# Editing a nanobody against the ribonuclease P protein component

The target is the protein component of ribonuclease P, the enzyme that trims the 5′ end of precursor tRNA, from a bacterium of the Terrabacteria group. The binding site spans its β-strands, its last helix and the tail that follows. The binder is a 113-residue nanobody, numbered sequentially along the chain rather than by an antibody scheme.

Target sequence: MKKEYRVRKHREFDRIIHAGAKVKTPHYTIYVEKAEGQPHARIGLAVSKKNGNAVTRVRIKRQVRAMVSRHFDGKPRLNLIIVIRPSFSPSQKQGNEEELAKALAQIKDTAIE

Starting nanobody: QVQLQESGGGLVQPGGSLRLSCAASGTTISTNTIGWYRQAPGKERELVASISSSGTTMYAESVEGRFTISRDNVKNTLYLQMNSLKPEDTAMYYCRDYTTKSWGQGTQVTVSS

In silico complex, binder last:
Amino acid sequence: MKKEYRVRKHREFDRIIHAGAKVKTPHYTIYVEKAEGQPHARIGLAVSKKNGNAVTRVRIKRQVRAMVSRHFDGKPRLNLIIVIRPSFSPSQKQGNEEELAKALAQIKDTAIE
Amino acid sequence: QVQLQESGGGLVQPGGSLRLSCAASGTTISTNTIGWYRQAPGKERELVASISSSGTTMYAESVEGRFTISRDNVKNTLYLQMNSLKPEDTAMYYCRDYTTKSWGQGTQVTVSS
């Protein structure tokens, strides 16, 4: 996922989480904000400290970034924060991807016009 | 022809409840992403809730925990159960089928003392 598509600033994370619509799934909570005036989507990831140490959390983020790249083209003008819940297990790759793909599809259908 | 007909709006006191209905014809809502929007005077139309064909739900943060979207596939009808209503929920509520890109005519909800 290219640097320009990433939500990096702490203030941006807080704004999106408090103002956006929310999709809850068993292993993800996804916050969605419509982002008028930007050329493409911006996406941030958050992993619970309960998922493991820093090495484990980096591995989880890498897995989820790859899934996002496969299932979300970045063209919709949306800000997303994908919170990976403590119940997430990186060993369940196919199930994790299917769950995320369905949530992203619904967001695309309902949050962009 | 796709037709979406909202009903169930009205005047209610703060803390009260209403159940909105959207009866659909010319489309099968069980296979579609469908949802509710609202528009208060002087404001832009905003997402309230949506439900996908797989049953995944999405809610605006301002209504999460108070409103419940559901559907009855036999009656081909979408519902919005609204509990703990507040004056800021006052708006015209619209049914939207994202698959057919169809809107209903709206039903007014007024929350006032």

All structures and binding effects here are predicted from modelled interfaces, and none is measured.

At the start, the nanobody's CDR2 loop lies against the target's strand residues Ala21 to Val23 and Val32, and its helix residues Gln106 and Ile107. Tyr37 of the framework and Tyr98 of CDR3 reach the target near Thr110. Each round edits the baseline, meaning the best design so far, and is compared with it.

## Round 1: Ser50 to His

With Ser50 changed to His, predicted binding comes out far weaker than for the baseline. Ser50, in CDR2, hydrogen-bonds to the target's Gln106 and rests against Thr110, whereas the His variant has no reliable bound structure. An imidazole ring is probably too large for this space. The edit is dropped.

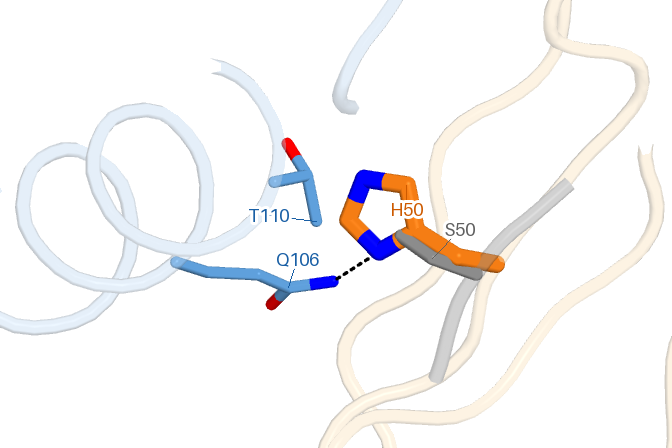
Ser50 to His beside Gln106 and Thr110, with the old side chain in gray, the new one in orange and target residues in blue. In every panel, a dashed line is a polar contact in that particular model; the text counts only contacts that most of the models share.

## Round 2: Ile34 to Met

Following the edit of Ile34 to Met, the modelled complex is about equally stable. Neither side chain at this CDR1 position makes lasting contact with the target, which may explain the tolerance, although the binder's Ser50 loses its packing against target Thr110. The baseline keeps Ile34.

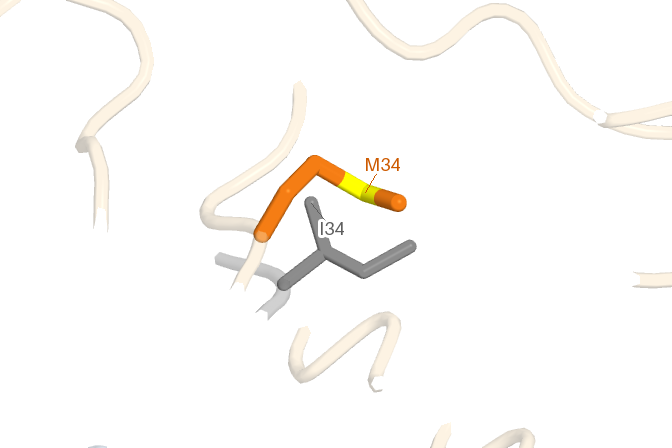
Ile34 to Met, with no target residue near enough to be drawn.

## Round 3: Met58 to Tyr

Bearing Tyr in place of Met58, the nanobody is predicted to bind much less strongly. This CDR2 methionine lies on a hydrophobic patch formed by the target's Ala21, Val23, Val32 and Ile107. The variant cannot be placed with confidence, suggesting that a rigid ring fails to fit where a flexible chain does. Met58 stays.

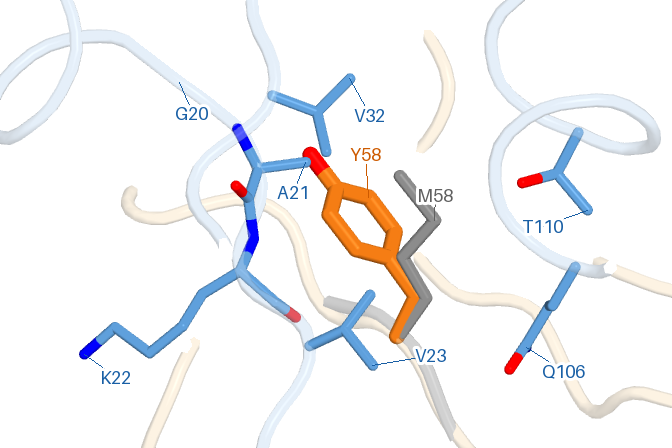
Met58 to Tyr, laid onto the earlier design's pose, near target residues including Ala21, Val23 and Val32.

## Round 4: Met58 to Gln

The binder with Met58 changed to Gln falls far short of the baseline in predicted binding, and its position on the target is uncertain. Gln resembles Met in length and flexibility but ends in a polar amide. The hydrophobic patch probably offers too little in return for the water that group must shed. The edit is discarded.

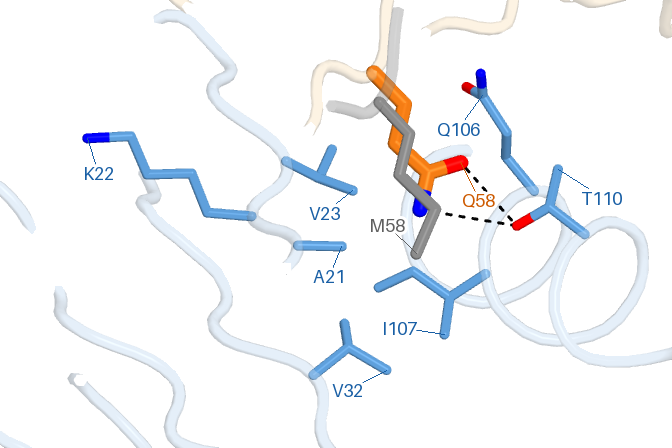
Met58 to Gln among target residues including Ala21, Val23, Val32 and Ile107.

## Round 5: Tyr59 to Gly

Changing Tyr59 to Gly is predicted to make the nanobody a tighter binder. Both versions of this CDR2 residue form a backbone-to-backbone hydrogen bond with the target's Lys22, which requires no side chain. Glycine may let the backbone settle more comfortably, but the contacts do not explain the gain. The Gly59 design becomes the baseline.

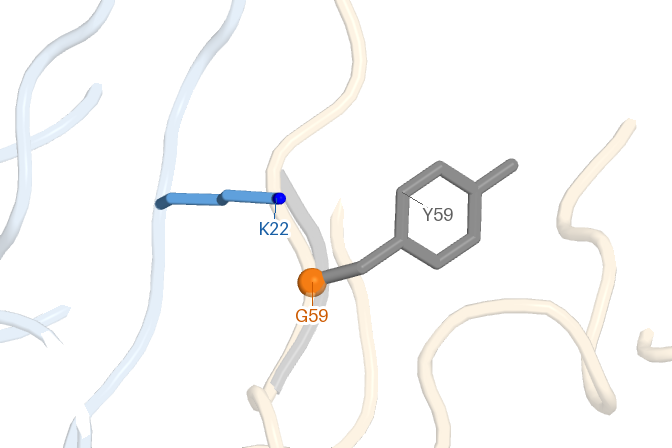
Tyr59 to Gly next to target Lys22.

## Round 6: Thr57 to Tyr and Arg96 to Ser

With Thr57 changed to Tyr and Arg96 to Ser, computed binding is weaker than for the baseline. Position 57, in CDR2, only grazes the target's Lys22, Val23, Lys24 and Gln106 with either side chain. Arg96, in CDR3, has a salt bridge to target Glu113, while Ser makes no steady contact. The binder's Thr56 gains packing against Gln106. The lost bridge is a plausible cause, but the edits are not separated, and neither is kept.

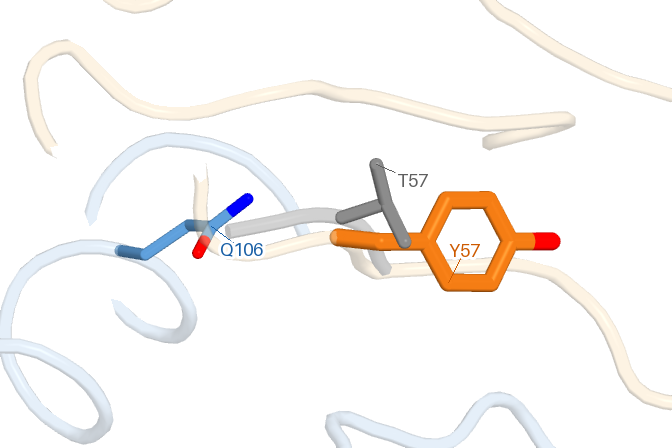
Thr57 to Tyr near target Gln106.

## Round 7: Thr33 to Ile

Following the edit of Thr33 to Ile, the predicted complex is less stable. Thr33, in CDR1, brushes the target's Gln106, Asp109 and Thr110, and Ile packs against the first two. The closer contact may be unhelpful because it presses a hydrocarbon group against polar side chains. Thr33 is retained.

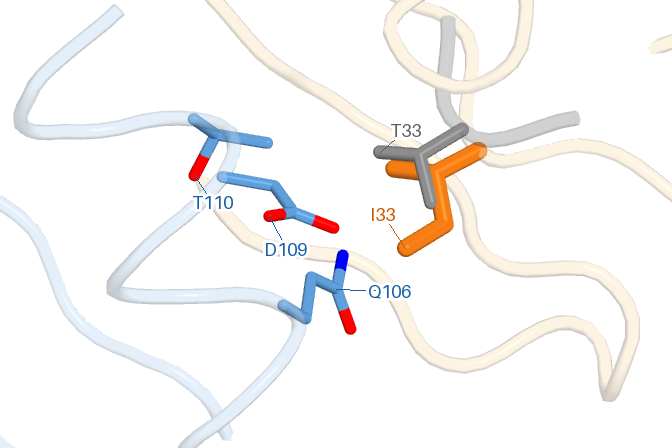
Thr33 to Ile facing target Gln106, Asp109 and Thr110.

## Round 8: Tyr98 to Glu

Bearing Glu in place of Tyr98, the nanobody is predicted to bind more strongly. The CDR3 tyrosine lies against the target's Asp109 and Thr110, whereas Glu touches only Asp109. Nearby, the binder's Tyr37 moves its hydrogen bond from the backbone of Thr110 to that of Ala111, and also packs there. Met58 gains contact with Thr110 as Ser50 loses it.

An acid beside Asp109 offers no obvious attraction, so the benefit may come from removing the ring and letting the target's tail reseat. Glu98 is carried forward.

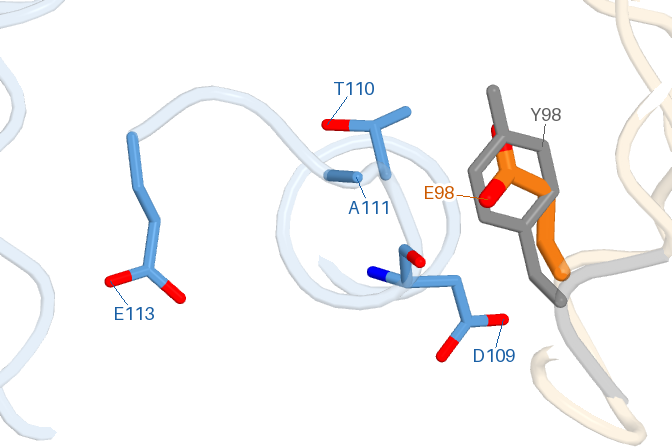
Tyr98 to Glu near target Asp109, Thr110, Ala111 and Glu113.

## Round 9: Ser50 to Pro

The binder with Ser50 changed to Pro underperforms the baseline by a large predicted margin. Ser50 still hydrogen-bonds to target Gln106 in the baseline, but the variant yields no dependable complex. Proline lacks the hydroxyl and restricts the backbone, and either could be responsible. The edit is rejected.

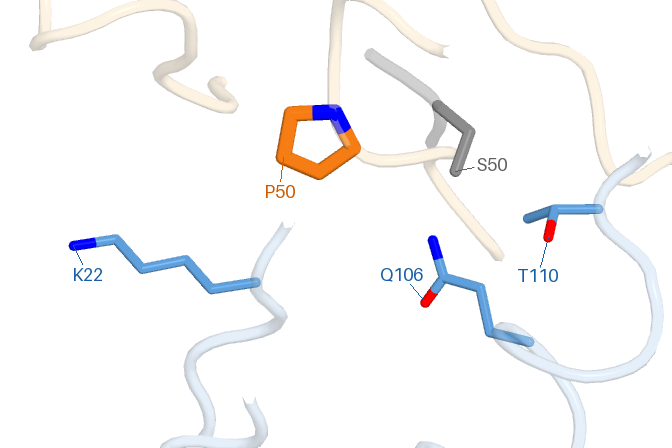
Ser50 to Pro, laid onto the earlier design's pose, with target Lys22, Gln106 and Thr110.

## Round 10: Arg96 to Lys

Changing Arg96 to Lys is expected to make the nanobody a looser binder. Arg96 now packs against the target's Ala111, and Lys holds no steady contact. The binder's Tyr37 also loses its packing on Ala111, and Glu61 its packing on target Gly20. Other changes do not compensate: Leu47 meets target Thr110, Met58 meets Ala21 and Ile112, and Glu44 is no longer close to the like-charged Glu36. Since Lys preserves the charge, arginine's reach and flat guanidinium group probably matter. Arg96 stays.

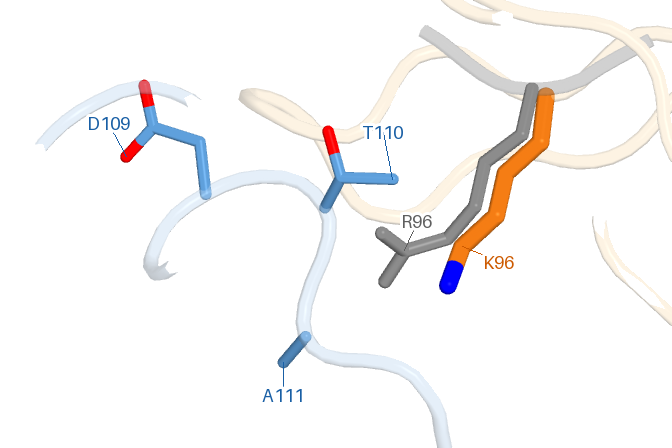
Arg96 to Lys beside target Asp109, Thr110 and Ala111.

## Round 11: Met58 to Thr

With Met58 changed to Thr, predicted binding comes out much weaker, and no trustworthy bound arrangement emerges. In this baseline Met58 covers the target's Val23, Val32, Ile107 and Thr110. Short, branched and partly polar, Thr probably cannot span that surface. Together with Tyr and Gln, this points to a need for a long, pliable, nonpolar chain. The baseline is unchanged.

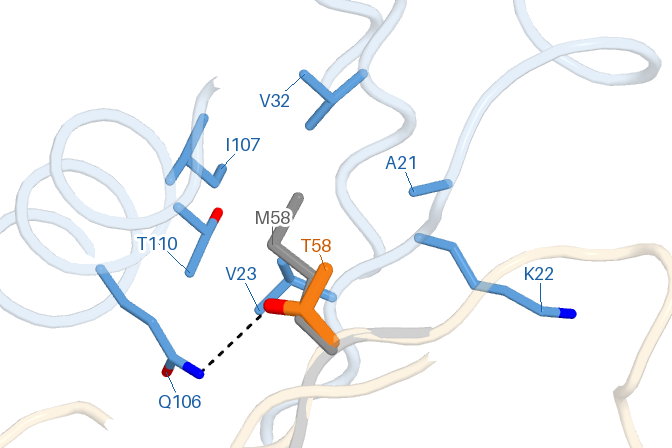
Met58 to Thr amid target residues including Val23, Val32, Ile107 and Thr110.

## Round 12: Ser50 to Lys and Arg96 to Lys

Following the edits of Ser50 and Arg96 to Lys, the modelled complex is far less stable. The baseline has Ser50 bonded to target Gln106 and Arg96 against Ala111, while the variant has no convincing placement. Lys96 alone carries a smaller predicted penalty, so the long, charged Lys50 probably adds to it, perhaps by crowding. Both edits are dropped.

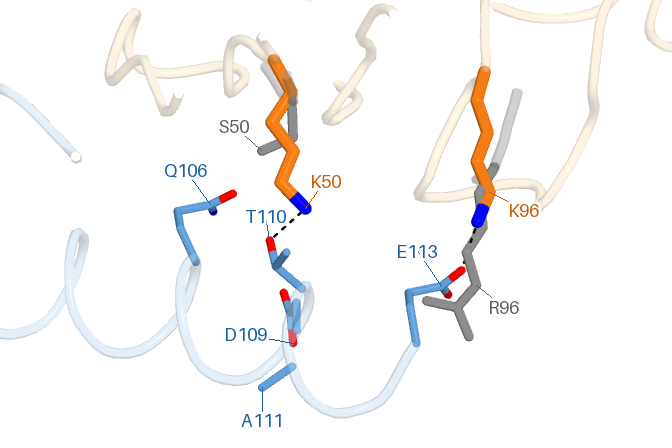
Ser50 to Lys and Arg96 to Lys near target Gln106, Asp109, Thr110, Ala111 and Glu113.

## Round 13: Ser54 to Asp and Thr100 to Arg

Bearing Asp in place of Ser54 and Arg in place of Thr100, the nanobody is predicted to bind more strongly. Ser54, in CDR2, has no steady partner, but Asp forms a salt bridge with Lys102 on the target's helix. Position 100, in CDR3, makes no lasting contact before or after. The new charge pair is the likelier explanation, although neither edit is tested alone. Both enter the baseline.

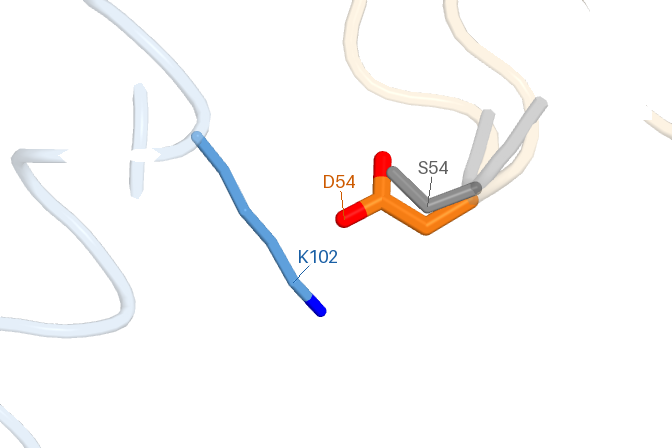
Ser54 to Asp beside target Lys102.

## Round 14: Gly59 to Tyr

The binder with Gly59 returned to Tyr trails the baseline in computed binding. The backbone bond to target Lys22 persists, and the binder's Ser52, Met58 and Glu64 gain packing against Gln106, Ala21 and Lys22, respectively. These contacts do not account for the loss, but the result agrees with round 5. Gly59 remains.

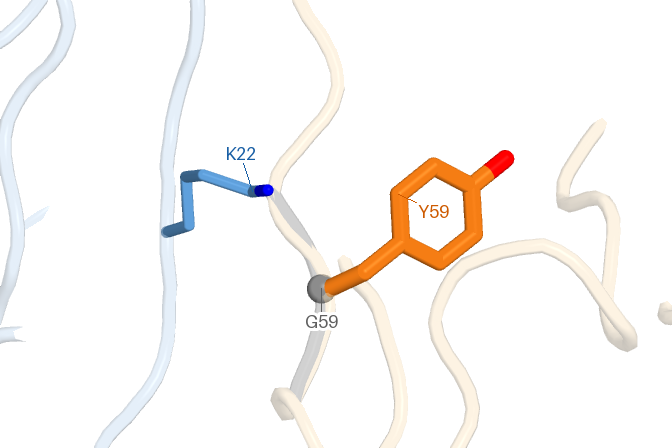
Gly59 to Tyr next to target Lys22.

## Round 15: Thr56 to Glu and Arg96 to Tyr

Changing Thr56 to Glu and Arg96 to Tyr is predicted to make the nanobody a far looser binder. In the baseline, Thr56 of CDR2 has a backbone hydrogen bond with target Gln106, and Arg96 bonds to the backbone of Asp109 while resting on Ala111. The variant has no reliable bound structure, so the damage cannot be assigned to either edit. Neither is kept.

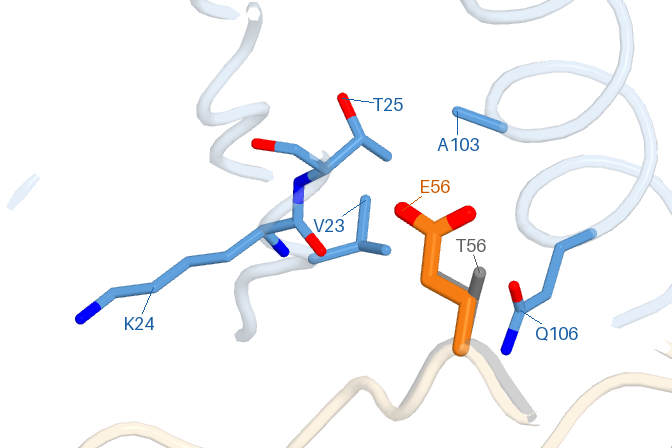
Thr56 to Glu, laid onto the earlier design's pose, near target Val23, Lys24, Thr25, Ala103 and Gln106.

## Round 16: Glu98 to Asp

With Glu98 changed to Asp, predicted binding is about equal to that of the baseline. Asp keeps the contact with target Asp109 and adds Thr110. The binder's Met58 trades Thr110 for Ile112, and Ser52 gains packing against Gln106. Either acid seems acceptable, consistent with the idea that losing the tyrosine ring is what helps. Glu98 is retained.

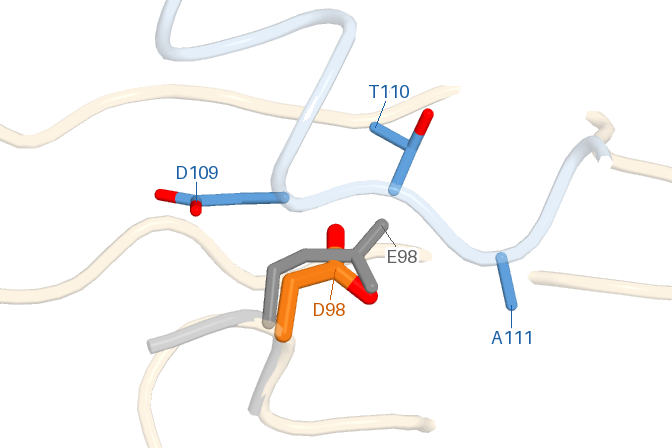
Glu98 to Asp near target Asp109, Thr110 and Ala111.

## Round 17: Arg96 to Ala

Following the edit of Arg96 to Ala, the predicted complex is much less stable, and its geometry is uncertain. A methyl side chain cannot reproduce arginine's hydrogen bond to the backbone of target Asp109 and is probably too short to reach Ala111. This supports a role for Arg96 in holding the target's tail. The edit is discarded.

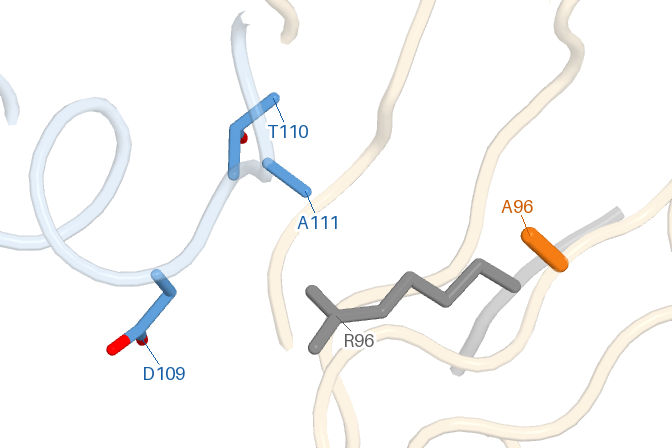
Arg96 to Ala beside target Asp109, Thr110 and Ala111.

## The final design

The best design is the one from round 13, carrying Ser54 to Asp, Tyr59 to Gly, Tyr98 to Glu and Thr100 to Arg. It is predicted to bind far more strongly than the starting nanobody, with a confidently modelled interface.

Final nanobody: QVQLQESGGGLVQPGGSLRLSCAASGTTISTNTIGWYRQAPGKERELVASISSDGTTMGAESVEGRFTISRDNVKNTLYLQMNSLKPEDTAMYYCRDETRKSWGQGTQVTVSS

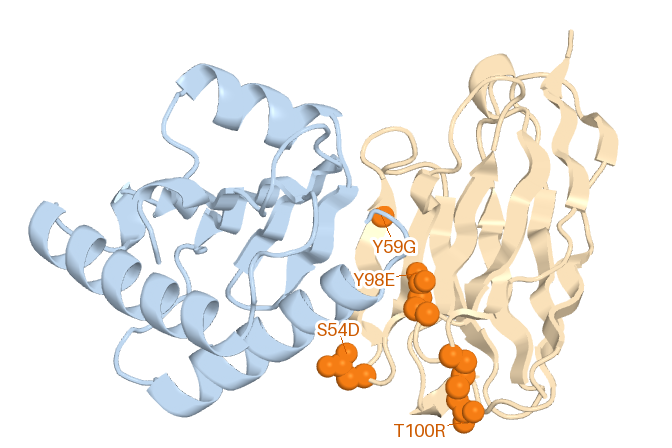
The whole final complex, with the target in pale blue, the binder in pale orange and side chains that differ from the start as orange spheres.

## What this target wants from a binder

The predictions favor keeping three binder residues. Met58 supplies a flexible, nonpolar chain for the target's Val23, Val32, Ile107 and Thr110. Ser50 offers a small hydrogen-bonding group to Gln106. Arg96 reaches the backbone of Asp109 and packs on Ala111, alongside the framework's Tyr37 and Trp103.

Around these, the predictions favor Gly over Tyr at 59, whose backbone pairs with target Lys22, and Glu or Asp over Tyr at 98. Acids also complement the target's lysines in the final model: Glu61 and Glu64 pair with Lys22, Glu44 with Lys34, and Asp54 with Lys102, though Asp54 is assessed only together with Arg100.

The changes to avoid, by these predictions, are aromatic or polar replacements for Met58, larger side chains or Pro at 50, Ile at 33 against the polar helix face, and replacement of Arg96, even by Lys.